The target is a TfoX C-terminal domain-containing protein from Gammaproteobacteria, possibly just one domain of it: MSNDLLLLKNLGKTSVLWLHAVGIRTVDELRNRGSAGAYMAVCARGFRTSKVLLYALEGALLNIHWNELTPQHKQALLAQARALAQEHEIAHKLR

The starting binder was this antibody Fv: VH: QVQLVQSGAEVKKPGASVKVSCKASGYTYKNSRDHWVRQAPGQGLEWMGYIMEVYGHLKYNEKFKGKATMTSDTSASTAYMELSSLRSDDTAVYYCARDEYYYLGVEYWGQGTTVTVSS VL: DIVMTQSPSTLSASVGDRVTITCKASQSIYEYFAWYQQKPGKAPKLLISDRSKRPSGVPSRFSGSGSGTEFTLTISSLQPDDFATYFCQQNISSQWTFGQGTKLEIK

Co-folded model of the target and the binder:
Amino acid sequence: MSNDLLLLKNLGKTSVLWLHAVGIRTVDELRNRGSAGAYMAVCARGFRTSKVLLYALEGALLNIHWNELTPQHKQALLAQARALAQEHEIAHKLR
Amino acid sequence: QVQLVQSGAEVKKPGASVKVSCKASGYTYKNSRDHWVRQAPGQGLEWMGYIMEVYGHLKYNEKFKGKATMTSDTSASTAYMELSSLRSDDTAVYYCARDEYYYLGVEYWGQGTTVTVSS
Amino acid sequence: DIVMTQSPSTLSASVGDRVTITCKASQSIYEYFAWYQQKPGKAPKLLISDRSKRPSGVPSRFSGSGSGTEFTLTISSLQPDDFATYFCQQNISSQWTFGQGTKLEIK
Repeated sequence: MSNDLLLLKNLGKTSVLWLHAVGIRTVDELRNRGSAGAYMAVCARGFRTSKVLLYALEGALLNIHWNELTPQHKQALLAQARALAQEHEIAHKLR
Repeated sequence: QVQLVQSGAEVKKPGASVKVSCKASGYTYKNSRDHWVRQAPGQGLEWMGYIMEVYGHLKYNEKFKGKATMTSDTSASTAYMELSSLRSDDTAVYYCARDEYYYLGVEYWGQGTTVTVSS
Repeated sequence: DIVMTQSPSTLSASVGDRVTITCKASQSIYEYFAWYQQKPGKAPKLLISDRSKRPSGVPSRFSGSGSGTEFTLTISSLQPDDFATYFCQQNISSQWTFGQGTKLEIK
């Protein structure tokens, strides 16, 4: 099993430390969590990030530079992140 | 399980074109990429490119730019690859293959489509 | 491009033999490689991914090892069904490249 997130495109020491902080330590764990899920987890920890992290994570999983994501792909990722944020808010209120 | 079923064998003359189809059945991930791989007689495997139509991604091996055109109809779960200006050295078996993430290896392959170009 | 070079090109062996096929990458691909088996007239079949992961239904006599630039496929006790051509592949890049193949023939 490949476990070195630093081998992935777009990811550097800082972004990998953020992923570790949210319990994502391997490529398989990042894949299972998905780019939007991982992004939202990092944001929820209070790390100061931008939507570029979301694109970087998706590009890392596809082995492309984040700037190679198409506009429609970026919009789909943002929609996924907003949906996860809304689900978290709803689940929190019901508890 | 995913199955990839390709269109049947084709015999063409030089200068013609051919369009090979690859229909997927079973569960399909939205971030899957449809790859095309060729194998000339007695030769190894050669990657041609991929399409990820849901998000508009398209990548060609430089060797096949201008020769191959890849398209997809996601509503029909079918990928297509068209070869233009066929030459005898385009004679090969053409496979479709599907991955979600390149590091996992490729578990899903079509049965192959033999394209024979003879004068 | 990342060039994958297999050796040997052809290997003759008998049922029960232990065989090893080697693949070298032109640059480090760490653990991002796969092995495939191909029988005449059939599509490639995945045997080993991500170093040593075997898909369901692949016999345990198949094992993979290596990292960086040198990788091996080992068949611990050759069976009649194992006579085929074997290919390695790098999958660290979205532009896949394959080894030229190793034909495993009955002696």

The site was largely helical. The heavy chain met target Arg31 and the stretch from Leu61 to Ala76, while the light chain reached target Leu7, Asp28 and Asn63. Numbering runs sequentially along each chain, with no antibody scheme applied. Every structure and binding effect here was computed, and none was measured.

So here's the deal with heavy-chain Gly56→Ser plus Glu100→Asp: predicted binding was far worse than at the start. Gly56, in CDR-H2, had grazed target Thr70 and Gln72, while Glu100, in CDR-H3, had no steady contact. The mutant had no reliable pose, and those sparse contacts don't explain why.

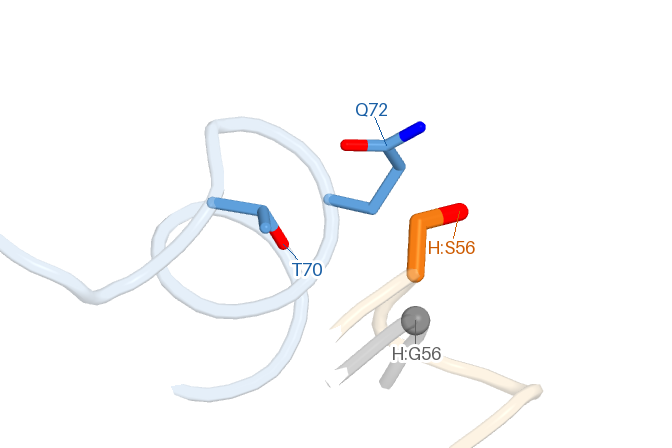
Heavy-chain Gly56→Ser near target Thr70 and Gln72, with the old side chain gray, the new one orange and target residues blue. The close-ups each come from a single predicted structure, whose polar contacts are dashed; a bond that most other predictions lack is treated as absent in the text.

Here's what light-chain Arg51→Lys did: it left predicted affinity about the same. Neither side chain engaged the target steadily from this CDR-L2 position, and the positive charge was preserved. The starting design remained the running best.

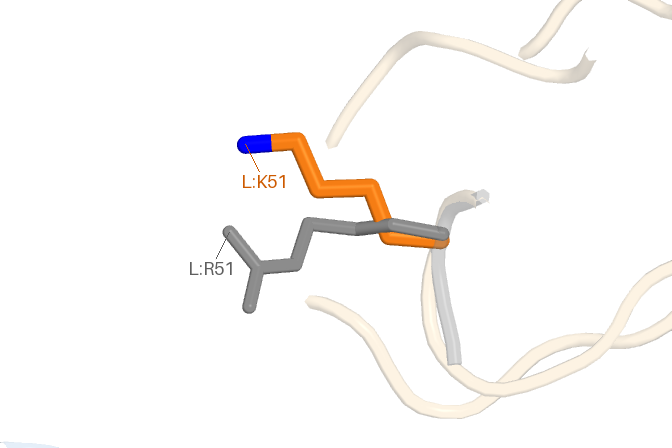
Light-chain Arg51→Lys, with no target residue near enough to draw.

With heavy-chain Tyr55→Gln, the running best stayed far ahead in predicted binding. This CDR-H2 tyrosine had rested against target His73 and Ala76 while its backbone hydrogen-bonded to Thr70. The mutant could not be placed with confidence, perhaps because polar glutamine replaced the ring's packing surface poorly.

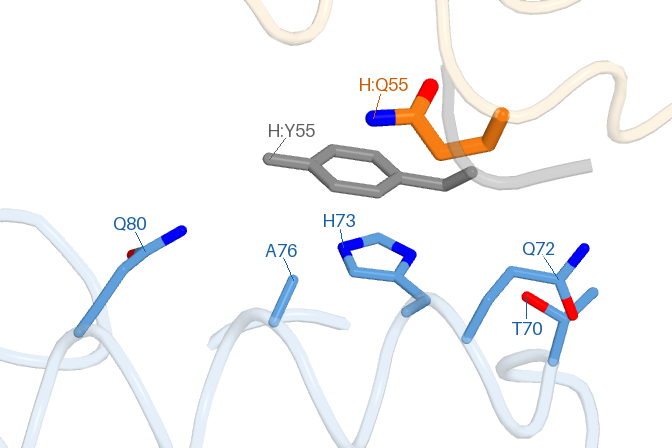
Heavy-chain Tyr55→Gln overlaid on the earlier pose, near target Thr70, His73 and Ala76.

The heavy-chain Tyr55→His mutant was predicted to bind far worse, and its pose was uncertain too. A ring alone apparently wasn't enough beside target His73 and Ala76; histidine is smaller and less hydrophobic than tyrosine.

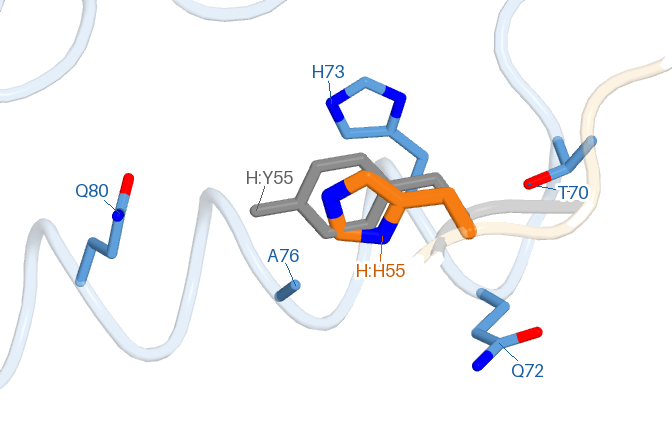
Heavy-chain Tyr55→His near target Thr70, His73 and Ala76.

Light-chain Tyr30→Lys raised predicted affinity and was carried forward. The CDR-L1 tyrosine had packed against target Leu7, which the lysine only brushed. The contacts don't account for the gain, though extra positive charge might suit a region that includes target Asp4 and Asp28.

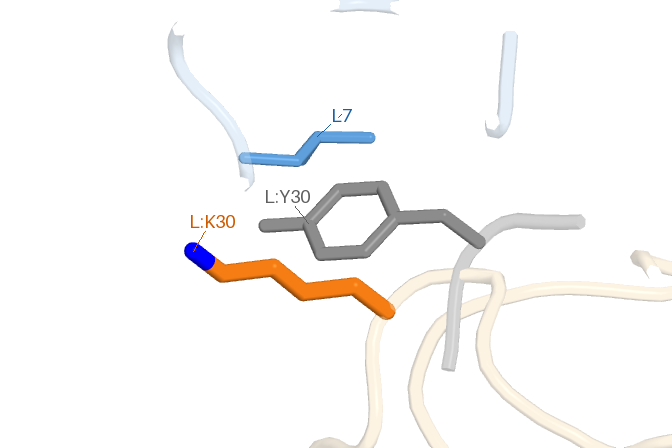
Light-chain Tyr30→Lys beside target Leu7.

When heavy-chain Tyr55→Leu and light-chain Ser94→Asp went in, the mutant outperformed the running best in modelled binding, and both were kept. Leu55 retained the backbone bond to target Thr70 and the contact with His73, suggesting that hydrophobic packing was what glutamine and histidine had lacked. In CDR-L3, Asp94 gave up serine's faint contacts with target Asn63 and Ile64.

The pose also shifted. Heavy-chain His57 reached target Ile64, and heavy-chain Tyr101 and Tyr102 gained hydrogen bonds to target His73 and the Ser35 backbone, respectively. Heavy-chain Val54 lost its backbone bond to target Gln72. Neither substitution can be credited alone.

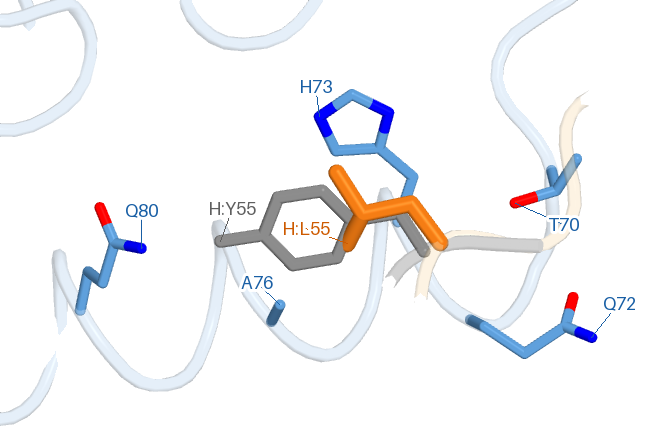
Heavy-chain Tyr55→Leu near target Thr70, Gln72 and His73.

Here's the deal with heavy-chain Tyr102→Thr plus light-chain Arg51→Glu: computed binding was far worse, with no dependable pose. In CDR-H3, Tyr102 had nestled among target Arg31, Glu58, Leu61 and Leu62, hydrogen-bonding to Ser35 and Glu58. Threonine probably couldn't span that space. Arg51 had only skimmed the target, but its charge reversal may also have contributed.

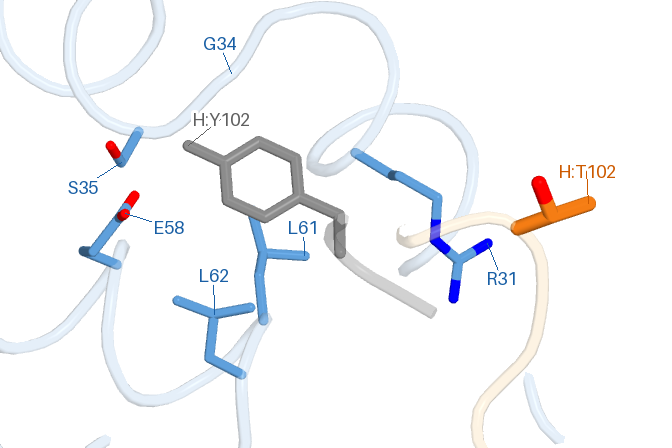
Heavy-chain Tyr102→Thr overlaid on the earlier pose, near target Arg31, Ser35 and Glu58.

Here's what light-chain Ile92→Asp did: it sharply lowered predicted affinity. This CDR-L3 position lost its backbone hydrogen bond to target Asn63, and the pose moved. Despite some new contacts, heavy-chain Tyr101 lost its bond to target His73, and heavy-chain Tyr102 lost those to target Arg31 and the Ser35 backbone. Even a backbone contact can apparently depend on the side chain attached.

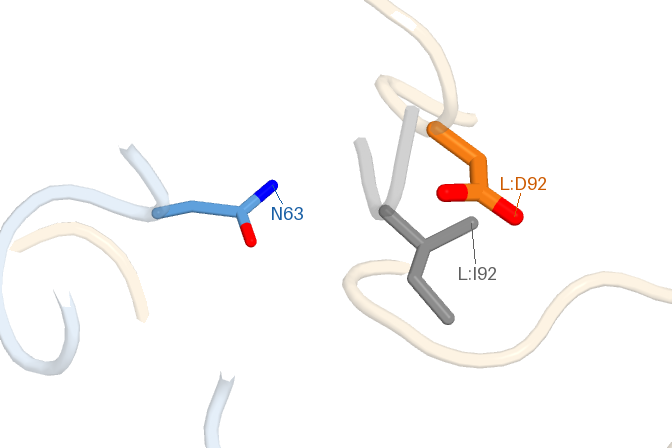
Light-chain Ile92→Asp beside target Asn63.

Against heavy-chain Tyr102→Val plus light-chain Lys30→Phe, the running best remained much the better predicted binder. The mutant had no trustworthy pose. Valine lacks the reach and hydroxyl that tyrosine had offered target Ser35 and Glu58, a plausible cause, though replacing Lys30, by now packed against target Leu7, could also have mattered.

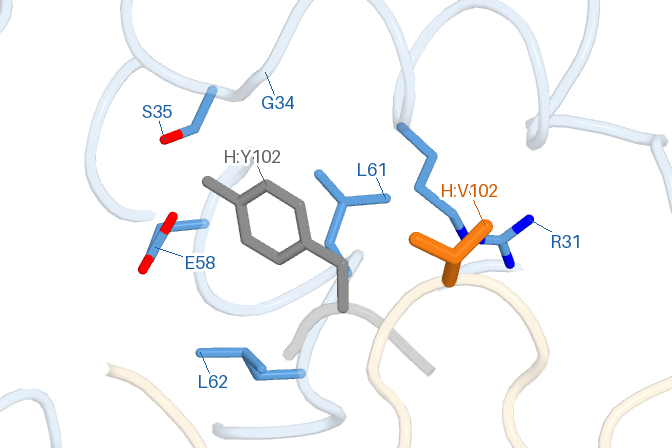
Heavy-chain Tyr102→Val overlaid on the earlier pose, near target Ser35, Glu58 and Leu61.

The mutant with heavy-chain Tyr102→Ile and light-chain Tyr32→Ser was expected to bind far worse and could not be placed reliably. It removed both Tyr102's side-chain network and the CDR-L1 ring lying against target Asn63. Either loss might have been responsible.

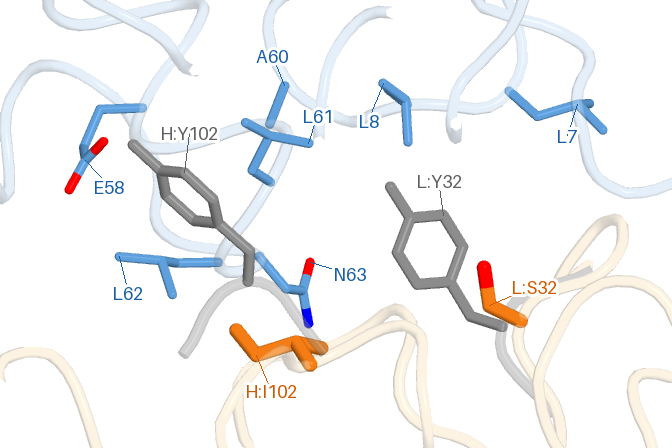
Heavy-chain Tyr102→Ile and light-chain Tyr32→Ser overlaid on the earlier pose, near target Glu58, Leu61 and Asn63.

Light-chain Lys30→Gln with Arg51→Asn lowered predicted affinity. Gln30 only grazed target Leu7, where lysine had packed, and Asn51 traded faint contacts with target Ser2, Leu8 and Val27 for one with Met1. Looser packing or the removal of two positive charges could explain the drop.

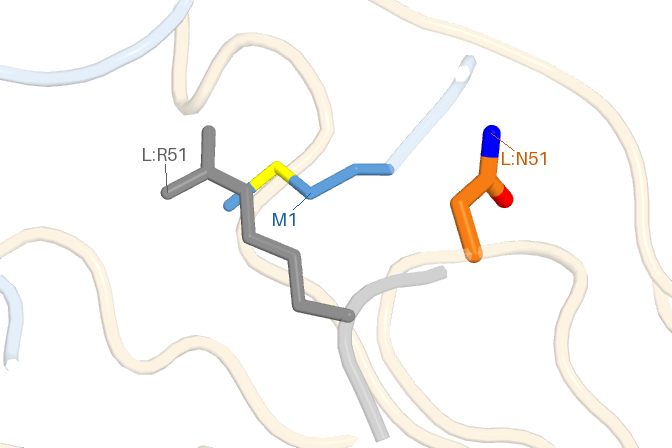
Light-chain Arg51→Asn near target Met1, with the old binder overlaid on the new pose.

With heavy-chain Arg33→Met, the running best kept a wide lead in computed binding. This CDR-H1 arginine had hydrogen-bonded to the backbone of target Leu62. Methionine's side chain cannot donate that bond, which may be why no convincing pose emerged.

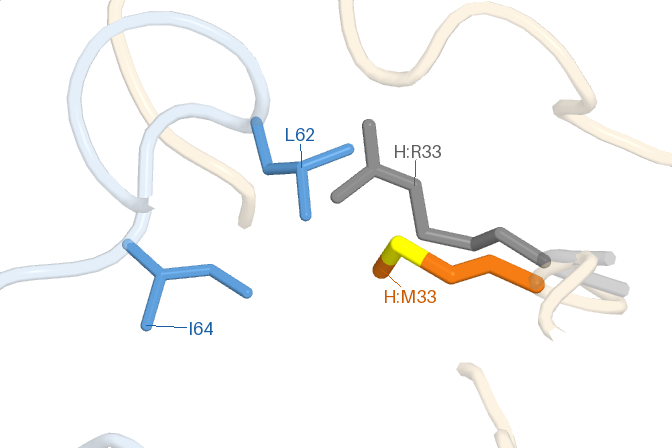
Heavy-chain Arg33→Met overlaid on the earlier pose, near target Leu62 and Ile64.

So here's the deal with light-chain Glu31→Phe: it was predicted to bind worse. The CDR-L1 glutamate had touched target Ser2 and Leu7, while phenylalanine kept only Leu7. Heavy-chain Tyr101 also lost its contacts with target Leu62 and His73, apparently with nothing gained in return.

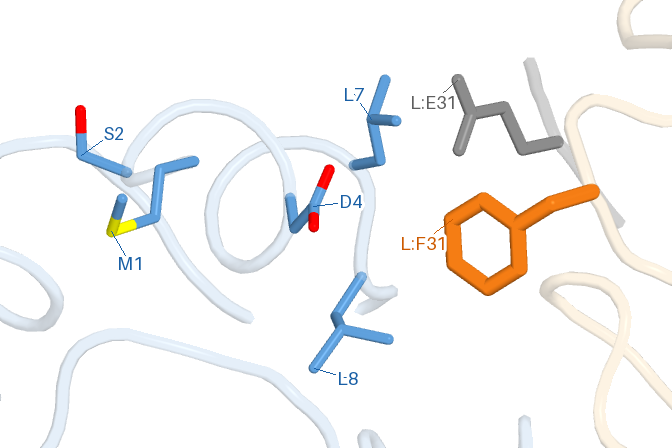
Light-chain Glu31→Phe near target Ser2, Leu7 and Leu8.

Here's what light-chain Glu31→Phe and Ile92→Asp did together: they raised predicted affinity, giving a new running best. Phe31 now lay against target Asp4, Leu7, Leu8 and Val27, a mostly hydrophobic patch suited to its ring, and Asp92 kept the backbone bond to target Asn63. Light-chain Tyr32 gained a hydrogen bond to the target Ala60 backbone.

Around target Arg31, heavy-chain Tyr103 exchanged packing for a backbone bond, Leu104 gained packing, and Tyr102 retained only its packing there. Heavy-chain Tyr101 again let go of target Leu62 and His73. Each substitution had hurt alone, so the gain depended on the pair, perhaps because Asp92 allowed the ring to seat differently.

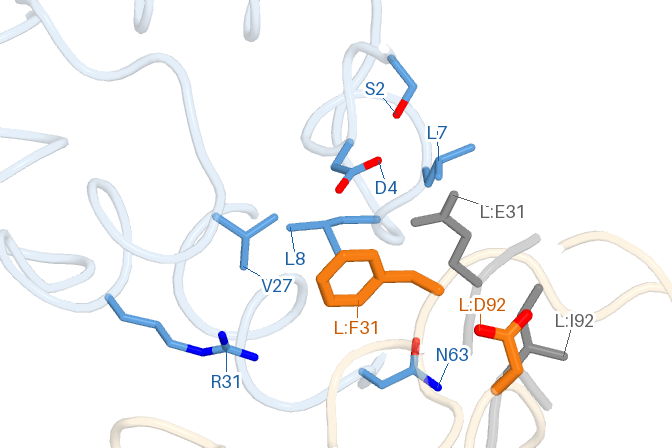
Light-chain Glu31→Phe and Ile92→Asp near target Leu7, Leu8, Val27 and Asn63.

When heavy-chain Tyr102→Trp and light-chain Phe31→Asn went in, the running best stayed far stronger in the prediction. The pose shifted, with Trp102 leaving target Arg31 for Leu61, Leu62 and Asn63, and Asn31 holding only Leu7 of the hydrophobic patch. Heavy-chain Leu55 lost its bond to target Thr70. New salt bridges to target Glu58 and Glu68 evidently didn't compensate.

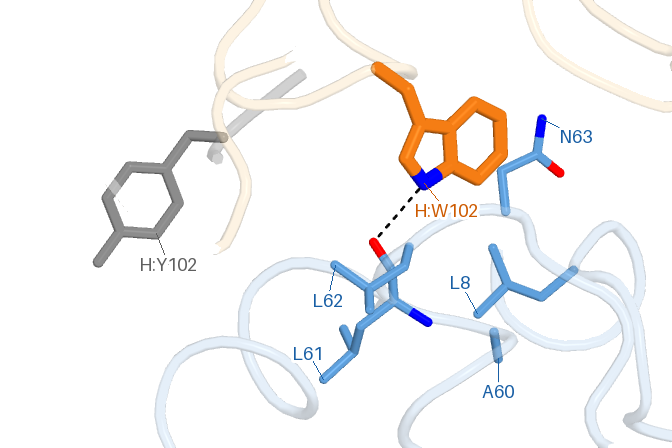
Heavy-chain Tyr102→Trp near target Leu61, Leu62 and Asn63, with the old binder overlaid on the new pose.

The light-chain Phe31→Ile plus Arg51→Tyr mutant was modelled as a worse binder. Ile31 still covered target Leu7, Leu8 and Val27, but Tyr51 leaned on Leu7 instead of forming arginine's salt bridge to target Asp4. Heavy-chain residues 102 to 104 also lost their contacts with target Arg31. Those losses seem to have outweighed gains at target Leu62, Glu68 and His73.

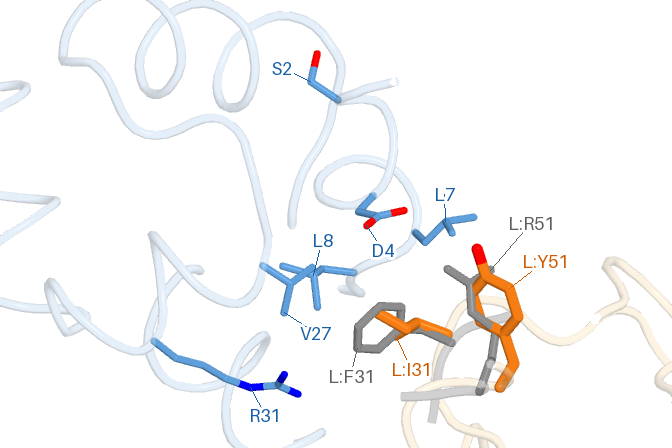
Light-chain Phe31→Ile and Arg51→Tyr near target Asp4, Leu7, Leu8 and Val27.

Heavy-chain Met52→Thr with Tyr102→Asp cut predicted affinity steeply and left the pose unresolved. Met52, in CDR-H2, had only brushed target Leu62 and His73, while Tyr102 had rested on target Arg31. Aspartate might look like a natural partner for arginine, but it offers little packing surface. The two effects can't be separated.

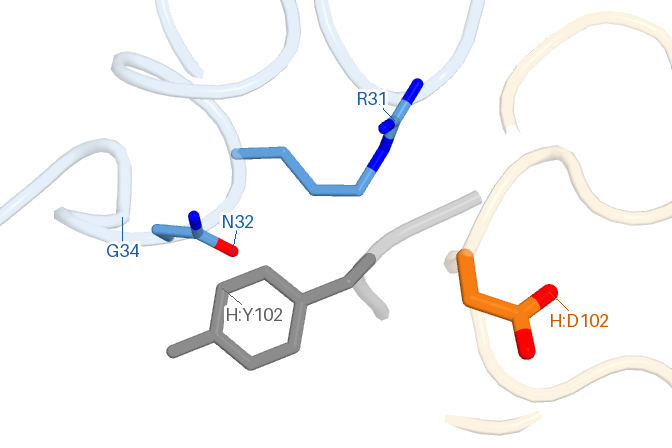
Heavy-chain Tyr102→Asp near target Arg31, Asn32 and Gly34.

With heavy-chain Tyr103→Glu and light-chain Tyr32→Val, the running best remained far ahead in expected binding. Tyr103 had bonded through its backbone to target Arg31. Tyr32 had packed against target Leu8 and Asn63 and hydrogen-bonded to the Ala60 and Leu61 backbones. Neither replacement held a steady contact, and light-chain Arg51 lost its salt bridge to target Asp4, suggesting a wider loosening.

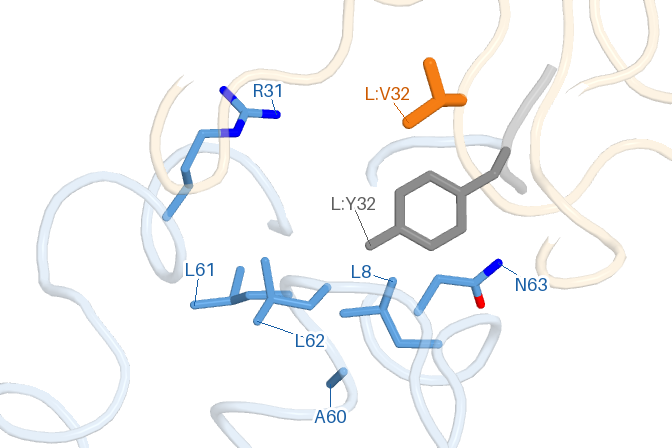
Light-chain Tyr32→Val near target Leu8, Ala60, Leu61 and Asn63.

The best design overall carried heavy-chain Tyr55→Leu and light-chain Tyr30→Lys, Glu31→Phe, Ile92→Asp and Ser94→Asp. It was predicted to bind far better than the start, with a confidently modelled interface.

Its sequence was: VH: QVQLVQSGAEVKKPGASVKVSCKASGYTYKNSRDHWVRQAPGQGLEWMGYIMEVLGHLKYNEKFKGKATMTSDTSASTAYMELSSLRSDDTAVYYCARDEYYYLGVEYWGQGTTVTVSS VL: DIVMTQSPSTLSASVGDRVTITCKASQSIKFYFAWYQQKPGKAPKLLISDRSKRPSGVPSRFSGSGSGTEFTLTISSLQPDDFATYFCQQNDSDQWTFGQGTKLEIK

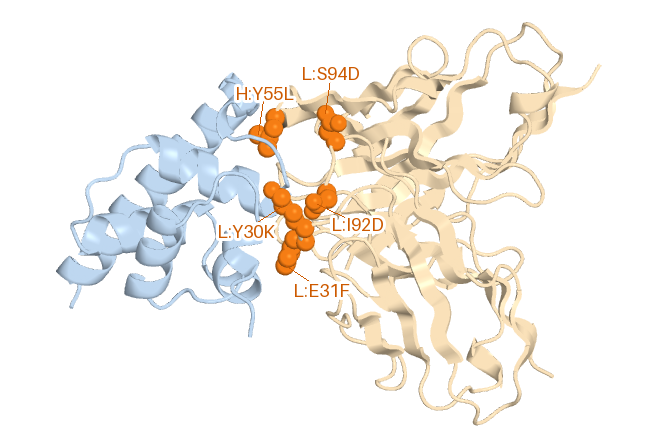
The final complex, with the target pale blue, the binder pale orange and side chains that differ from the start as orange spheres.

For this target, the predictions favor a heavy chain with a hydrogen-bond donor like Arg33 facing the target Leu62 backbone, a hydrophobic residue like Leu55 against target His73, and His57 among target Ile64, Leu69, Thr70 and His73. Heavy-chain Tyr102, Tyr103 and Leu104 held target Arg31.

On the light chain, they favor Phe31 on the target's Leu7, Leu8 and Val27 patch, provided light-chain Asp92 comes with it. They also favor light-chain Tyr32, whose ring and hydroxyl engaged the target's Ala60 to Asn63 stretch, and backbone bonds from light-chain positions 91 and 92 to target Asn63. Positive charge seems welcome too: light-chain Arg51 and Lys53 paired with target Asp4 and Asp28, and lysine beat tyrosine at light-chain position 30.

The predictions argue against methionine at heavy-chain position 33 and against glutamine or histidine at 55. Replacing heavy-chain Tyr102 or light-chain Tyr32 also looks risky, though each was only ever changed alongside another residue.